# Tuning a helical minibinder against a Flavobacterium monooxygenase

The starting design was an 85-residue minibinder that laid three of its helices against an antibiotic biosynthesis monooxygenase from Flavobacterium. All the structures and binding effects described here were computed, and none was measured.

Target sequence: MKHLLIIHEVEDYKAWKKIFDNASTIRKEAGEISFQIFKYENEPNKIVHFSLWNDIENAKQFFNSPKLVQIRADAGVKSPDFIYLDLLESGIL

Starting binder: SEFSRIAERMAREAERAAENFDEKDRRRVKRIVREIRRLLKELEKAGEKEKRKIRRRIRKLLWRLIEIITVYDPELAFMLAFMLS

This is the structural model for those sequences.
Amino acid sequence: MKHLLIIHEVEDYKAWKKIFDNASTIRKEAGEISFQIFKYENEPNKIVHFSLWNDIENAKQFFNSPKLVQIRADAGVKSPDFIYLDLLESGIL
Amino acid sequence: SEFSRIAERMAREAERAAENFDEKDRRRVKRIVREIRRLLKELEKAGEKEKRKIRRRIRKLLWRLIEIITVYDPELAFMLAFMLS
Repeated sequence: MKHLLIIHEVEDYKAWKKIFDNASTIRKEAGEISFQIFKYENEPNKIVHFSLWNDIENAKQFFNSPKLVQIRADAGVKSPDFIYLDLLESGIL
Repeated sequence: SEFSRIAERMAREAERAAENFDEKDRRRVKRIVREIRRLLKELEKAGEKEKRKIRRRIRKLLWRLIEIITVYDPELAFMLAFMLS
């Protein structure tokens, strides 16, 4: 199991959240187990998607679909930063 | 510019996807794409102050396209939203 961290700027959170929610089934099928959505304290459009995945290779394939890769390449856009994290410790104080 | 390439590519993807939409939504997509392309031509000629206003209008239209697409293809809509982030 691995965590995925995505930080990106979203001008209209309400519009983005609708799209995000509509993708819940396909993310679950791809291996997303759970998620947390945050915003920066003083930057309301800076959104953090922190998620737990059963198999991170499925997440990589999901976000690197041939169609999306081609769209980004044709537009000259670099991929968003997908930060894959290994859990070292969790706790409750 | 990078923005103009993104906007044109997204408009093209929306047109392609819309071939399979209901007639009402297909017509909405075509109208929105036509307006985006018109604004992209204006963007080429604009001064820097106007460019910022025009880009803001184009982004709003791109979000309208994504909101239509999500009804038919949630995966495509989700992926296109990253291009506007």

Binder helix 4 supplied a broad hydrophobic contact. Its F78 sat among target F20, A23, R27, F62 and F63, its M79 lay against target F62, F63 and L68, and its F82 reached target I6, H8, F63 and P80. Just past the helix, binder S85 hydrogen-bonded to target H8.

The other two helices flanked this center. Helix 3 placed W63, I66 and T70 along the target helix bearing A15, W16, I19 and N22, while its R59 formed a salt bridge with target E11. Helix 1 covered the target stretch from I71 to V77, with a salt bridge from binder R9 to target D74. Each candidate was made from the current lead, the best design so far, and compared with it.

## 1. R9I/F82S

Predicted affinity decreased with R9I/F82S. In helix 1, isoleucine still touched target D74 and A75, but it lost I71 and could not form the arginine's salt bridge. In helix 4, serine only grazed target H8, leaving the hydrophobic surface that the phenylalanine had covered. Either loss could account for the result, and the starting design remained the lead.

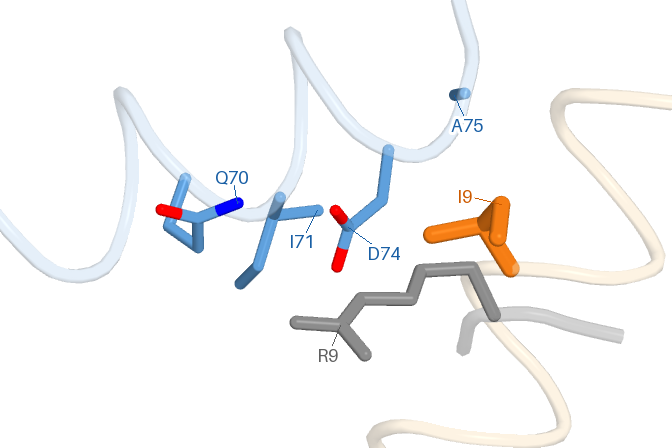
R9I beside target Q70, I71, D74 and A75, with the old side chain in gray, the new one in orange and target residues in blue. The close-ups each come from a single predicted structure, whose polar contacts are dashed; the text follows the consensus of the predictions, so the two can differ.

## 2. L76Q/A77I

The L76Q/A77I candidate came out far behind in the prediction, with no reliable binding pose. Both helix 4 residues had been marginal contacts, L76 brushing target K67 and I71, and A77 brushing target I19. A branched isoleucine may have been too bulky for the alanine's place, and glutamine removed hydrophobic surface, but the pair left the cause unresolved.

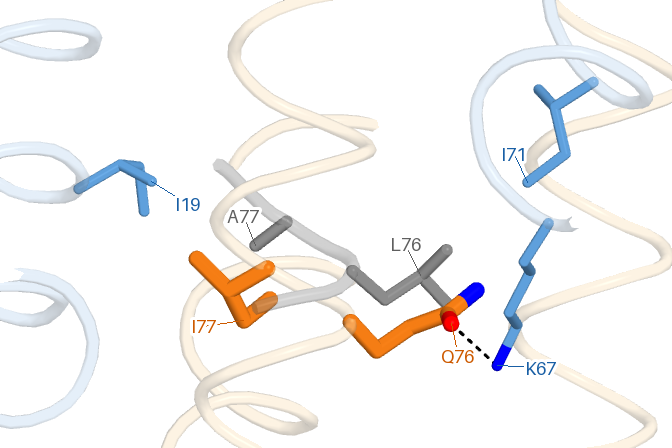
L76Q/A77I with target I19, K67 and I71.

## 3. L80P/L84V

L80P/L84V was predicted to impair binding severely, and the complex could not be modelled with confidence. Binder L80 had only skimmed target I71, and L84 had no consistent contact, so lost packing explained little. Proline disrupts a helix's backbone hydrogen bonds and valine is a poorer helix former than leucine, so damage to helix 4 itself seemed more likely.

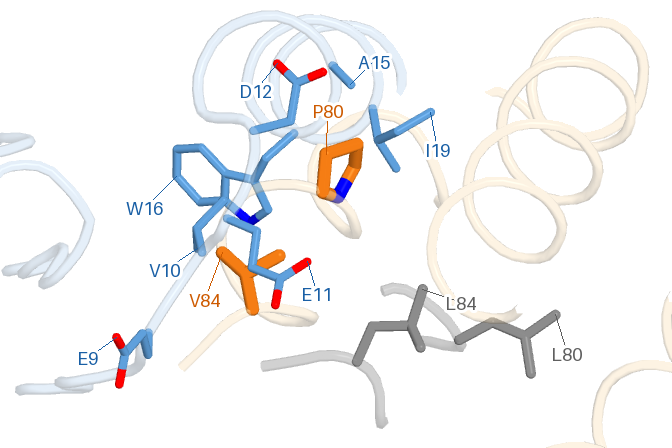
L80P/L84V laid onto the earlier design's pose, with target E9, V10, E11, D12, A15, W16 and I19.

## 4. I6G/F78Q

With I6G/F78Q, predicted affinity fell sharply and no dependable pose emerged. Binder I6 had rested on target V77, and glycine left no side chain to do so. Binder F78 had occupied the largely aromatic pocket lined by target F20, F62 and F63, an unlikely home for a polar glutamine. The pocket was the more obvious suspect, though the mutations were not tested separately.

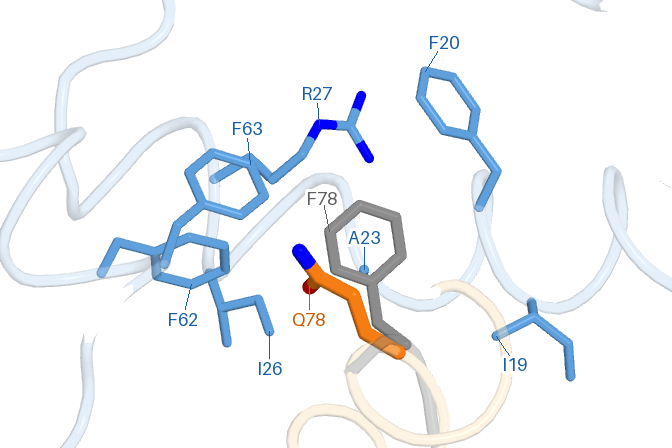
F78Q laid onto the earlier design's pose, among target I19, F20, A23, I26, R27, F62 and F63.

## 5. M83G

M83G came out ahead in the prediction and became the current lead. The methionine, late in helix 4, had packed against target I71, whereas glycine made no lasting contact. The gains appeared in helix 1, where binder R5 hydrogen-bonded to the backbone of target D74 and binder I6 reached target A75. Removing the long side chain may have let that helix settle closer, outweighing both the lost contact and glycine's usual cost to a helix.

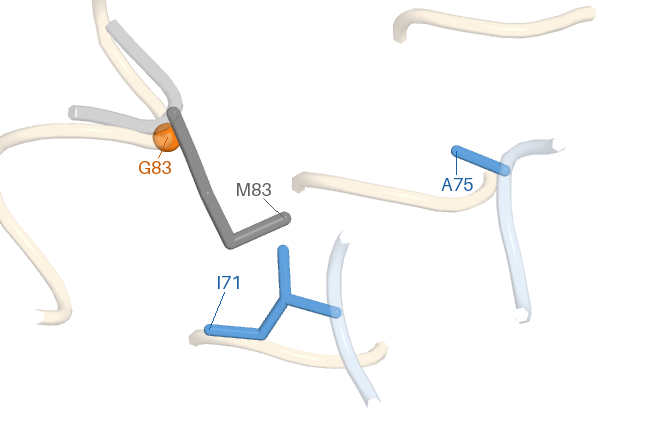
M83G near target I71 and A75.

## 6. E2R

Predicted affinity dropped steeply with E2R. The glutamate near the start of helix 1 had lain against target V77, which the arginine hardly reached, and binder R5 lost its packing on target A75. This end of the helix appeared to sit less snugly, although those small changes did not fully explain so large a decline.

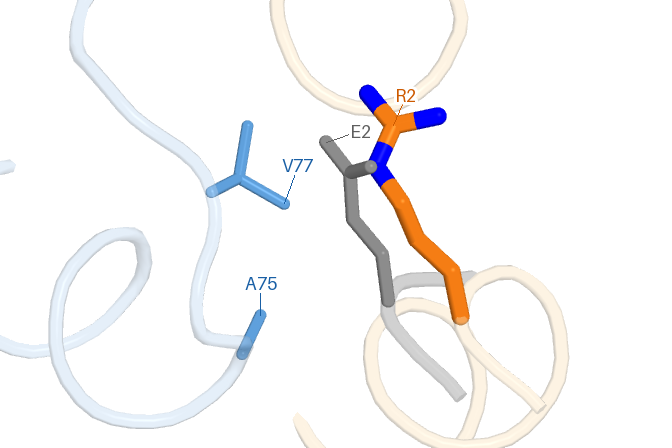
E2R next to target A75 and V77.

## 7. M79W

M79W finished far behind the current lead in the prediction. Locally it looked good: tryptophan kept the methionine's contacts with target F62, F63 and L68, and added packing and a hydrogen bond at target S65. Elsewhere, however, the helix 1 contacts gained with M83G disappeared, and binder P74 came off target N22. In this setting, the large ring may have fitted only by displacing other parts of the binder.

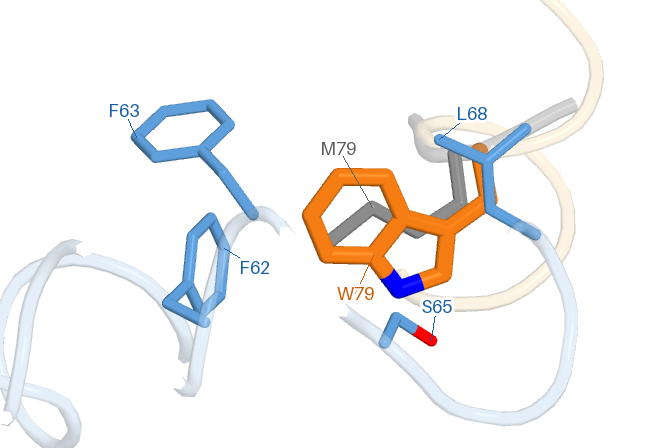
M79W against target F62, F63, S65 and L68.

## 8. S85R

The prediction put S85R behind the current lead. The terminal serine had packed on target H8 and hydrogen-bonded to it, while arginine lay against target E9 instead, without forming a salt bridge. Binder R5, I6 and P74 also lost the same contacts as in the previous candidate. A small hydroxyl seemed to suit this edge better than a long, charged side chain.

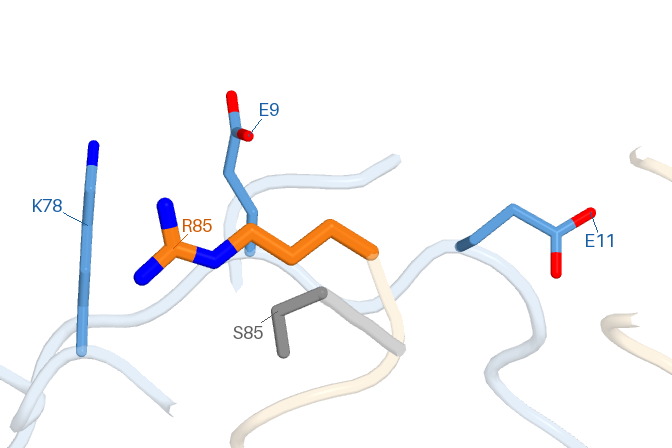
S85R with target E9, E11 and K78, the old binder laid onto the new pose.

## 9. L76Q

On its own, L76Q was predicted to impair binding. In the current lead, binder L76 packed against target K67, probably using the lysine's hydrocarbon stem. Glutamine kept only a glancing contact, and the hydrogen bond from binder R5 to the target D74 backbone was lost. The setback was milder than in candidate 2, which cast suspicion on A77I there, though the two candidates came from different leads.

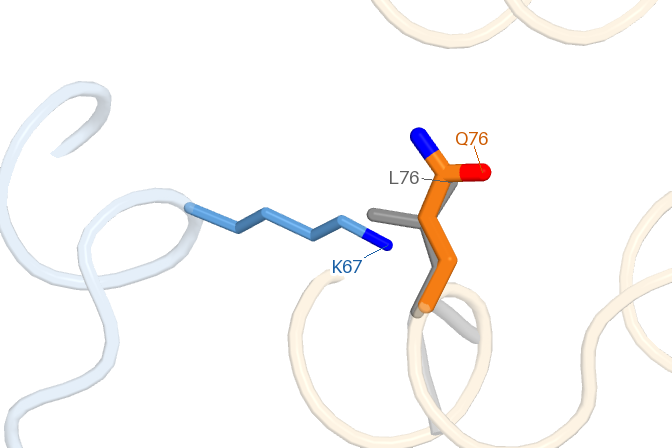
L76Q beside target K67.

## 10. I66L/M79W

Predicted affinity increased with I66L/M79W, and both mutations were carried forward. In helix 3, leucine packed on target I19 just as isoleucine had. The tryptophan lay against target K67 and L68, giving up the methionine's contacts with F62 and F63. Helix 3 also engaged more fully, with binder R59 packing on target E11, W63 on D12 and E67 on A15, although helix 1 again lost what it had gained with M83G.

M79W alone had fared very poorly on the same lead, so adding I66L reversed the outcome. Leucine's different branching may have let the helices accommodate the ring. I66L was never tried alone, so the benefit of keeping the tryptophan with it remained unknown.

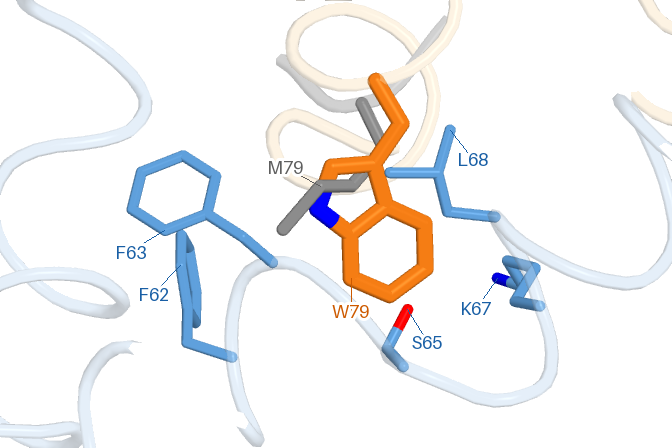
M79W, from the I66L/M79W candidate, with target F62, F63, S65, K67 and L68.

## 11. F78Y

F78Y left predicted affinity about the same and was not adopted. Tyrosine kept the phenylalanine's contacts with target A23, R27 and F62 but lost those with F20 and F63. The pocket appeared to tolerate a hydroxyl on the ring, though the hydroxyl gained no hydrogen bond to the target.

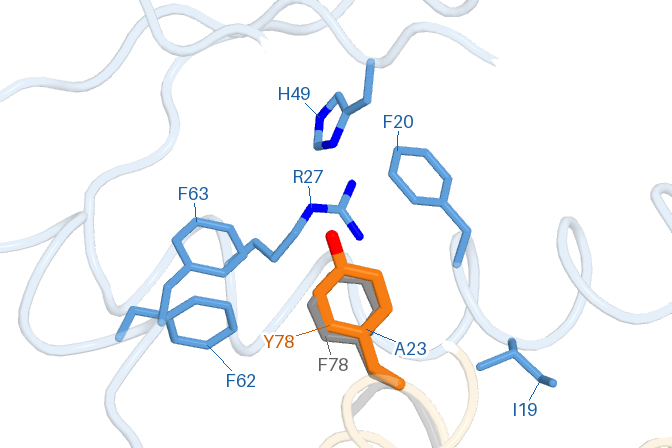
F78Y among target I19, F20, A23, R27, H49, F62 and F63.

## 12. E2R/F78Y

E2R/F78Y came out far ahead in the prediction and took over as the current lead. Binder E2 had been only just in touch with target V77, whereas arginine packed on target A75 and G76. Binder I6 moved from target V77 to I71 and A75, and binder R9 gained a hydrogen bond to target Q70. In the pocket, Y78 again gave up target F20 and F63, but now reached I19 as well as A23, R27 and F62.

F78Y alone had been neutral on this lead, so adding the arginine made the difference, perhaps by reseating helix 1. Yet E2R had been very costly in candidate 6. Its predicted benefit apparently depended on Y78, on I66L/M79W, or on both.

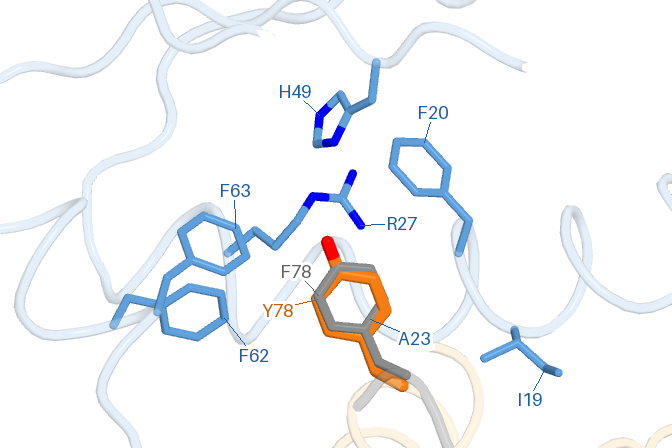
F78Y, from the E2R/F78Y candidate, with target I19, F20, A23, R27, H49, F62 and F63.

## 13. R59L/E75H

A large decrease in predicted affinity followed R59L/E75H. Leucine still touched target E11 but could not replace the arginine's salt bridge. Histidine, in helix 4, kept the glutamate's contact with target I26 and added packing on F62 and a hydrogen bond to its backbone. Meanwhile binder I6 slid back to target V77, and binder R9 lost its bond to Q70. The missing charge pair and the shift in helix 1 probably outweighed the local gains, though neither mutation could be singled out.

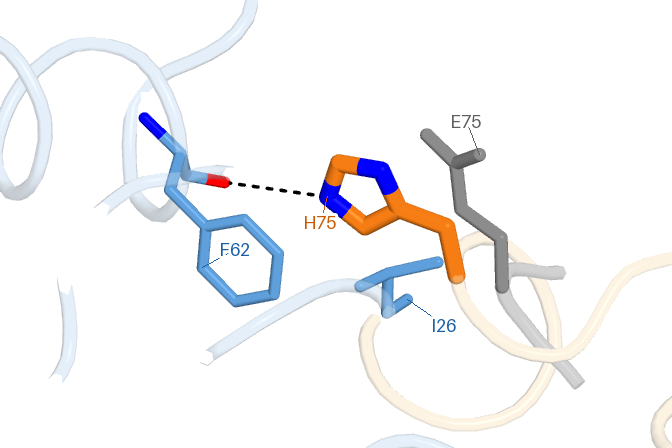
E75H, from the R59L/E75H candidate, beside target I26 and F62.

## 14. L66D

L66D was predicted to weaken binding greatly. Aspartate still met target I19, but it put a charge against a hydrocarbon side chain that could not compensate for the loss of surrounding water. The effect seemed to spread to helix 1, where binder I6, R9 and E13 lost contacts with target I71, Q70 and K67, respectively.

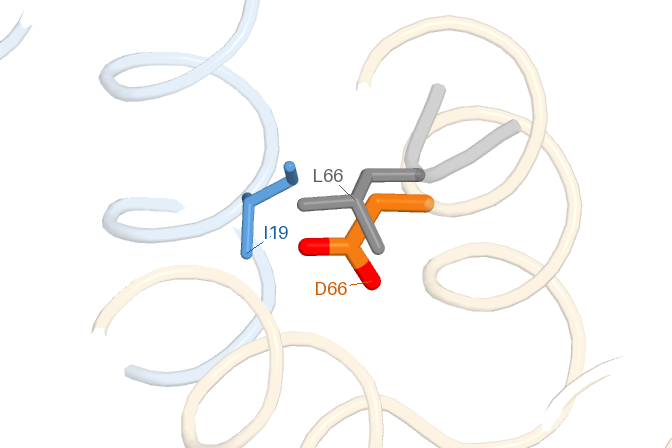
L66D against target I19.

## 15. L66F/F82Y

The L66F/F82Y candidate trailed by a wide margin in the prediction. Despite its size, phenylalanine at position 66 scarcely touched target I19, where leucine had packed. Binder F82 had contacted target H8, F63, L68, P80 and the target's own F82. Tyrosine kept only F63 from that set and picked up target I6. Helix 1 suffered the same losses as with L66D. Either larger side chain could have been a poor fit.

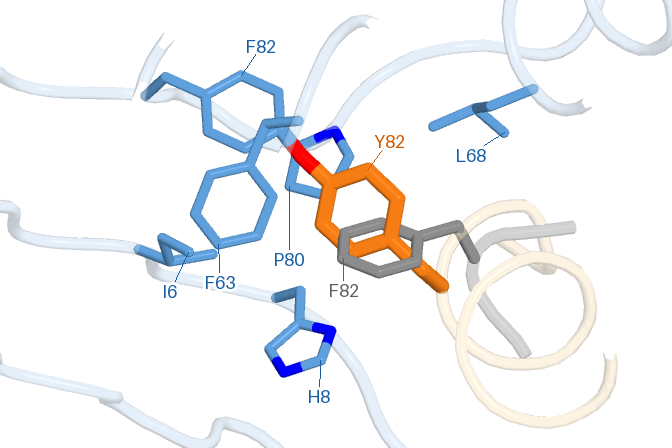
F82Y, from the L66F/F82Y candidate, among target I6, H8, F63, L68, P80 and F82.

## 16. T70N/W79Y

Predicted affinity was much lower with T70N/W79Y. In helix 3, asparagine touched target I19 and N22 but lacked the threonine's hydrogen bond to N22. By this stage binder W79 spanned target F62, F63, S65, K67 and L68, and the smaller tyrosine lost F63 and S65. Binder R9 also lost its bond to target Q70, and binder E13 its salt bridge with K67. Both substitutions were chemically conservative, yet each gave up a specific interaction and may have contributed.

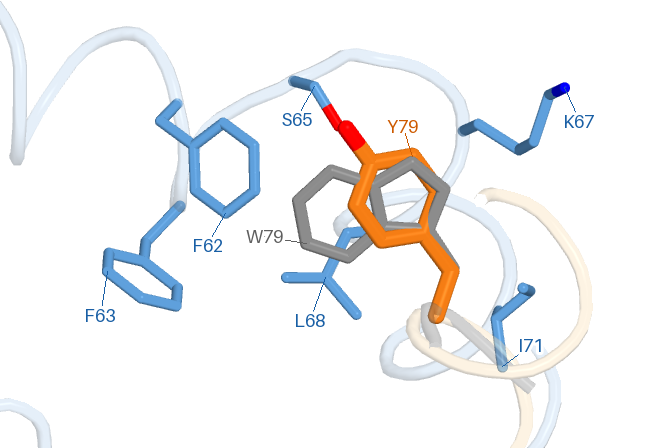
W79Y, from the T70N/W79Y candidate, with target F62, F63, S65, K67, L68 and I71.

## 17. R64Y/T70W

R64Y/T70W was predicted to impair binding heavily, leaving no trustworthy pose. Binder R64 had formed a salt bridge with target D12, which neutral tyrosine could not maintain. Binder T70 had fitted against target I19 and N22, where tryptophan may simply have been too large. Without a pose, both explanations remained inferences.

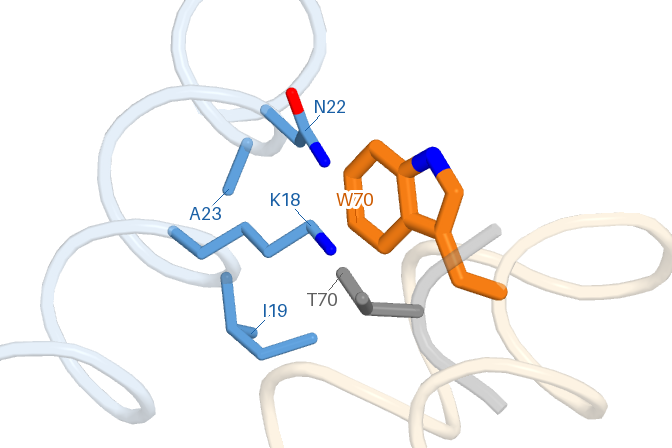
T70W, from the R64Y/T70W candidate, near target K18, I19, N22 and A23.

## The final design

Candidate 12 was the best overall, carrying E2R/I66L/F78Y/M79W/M83G. Its interface was modelled with confidence, and its predicted affinity was far higher than that of the starting design.

Final binder: SRFSRIAERMAREAERAAENFDEKDRRRVKRIVREIRRLLKELEKAGEKEKRKIRRRIRKLLWRLLEIITVYDPELAYWLAFGLS

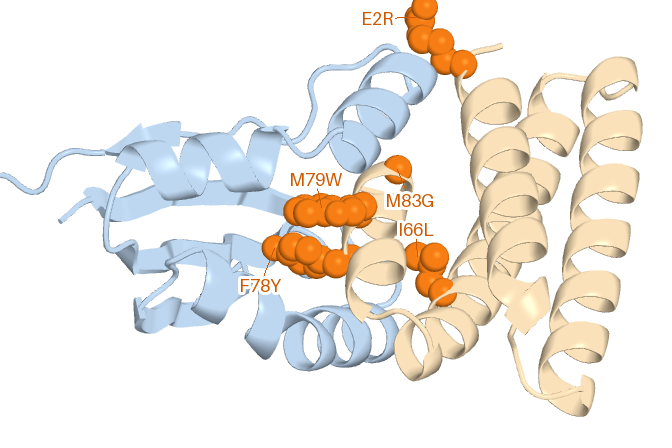
The whole final complex, with the target in pale blue, the binder in pale orange and side chains that differ from the start as orange spheres.

## What this target wants from a binder

The predictions favored an aromatic center on binder helix 4: phenylalanine or tyrosine at position 78 against target A23, R27 and F62, and phenylalanine at 82 against target H8, F63 and P80. Tryptophan at 79, over target K67 and L68, was favored only alongside L66. Nearby, leucine at 76, glycine at 83 and serine at 85 each did better than the alternative tested.

Along helix 3, the favored design covered target I19 with an aliphatic residue at 66, laid W63 across target A15 and W16, and bonded T70 to target N22. Salt bridges lined the rim, joining binder R59, R64, R9 and E13 to target E11, D12, D74 and K67, respectively, though none was tested in isolation. Helix 1 did best with I6 on target I71 and A75 and R9 reaching Q70, an arrangement that appeared when R2 and Y78 joined L66 and W79.

The predictions argued against a negative charge facing target I19. Less directly, through paired mutations, they discouraged small or polar replacements for the central rings, proline within helix 4, extra bulk at 66, 70 or 77, and removal of the rim arginines. Above all, they favored side chains that let all three helices sit on the target together, since a new local contact often came at the cost of others farther away.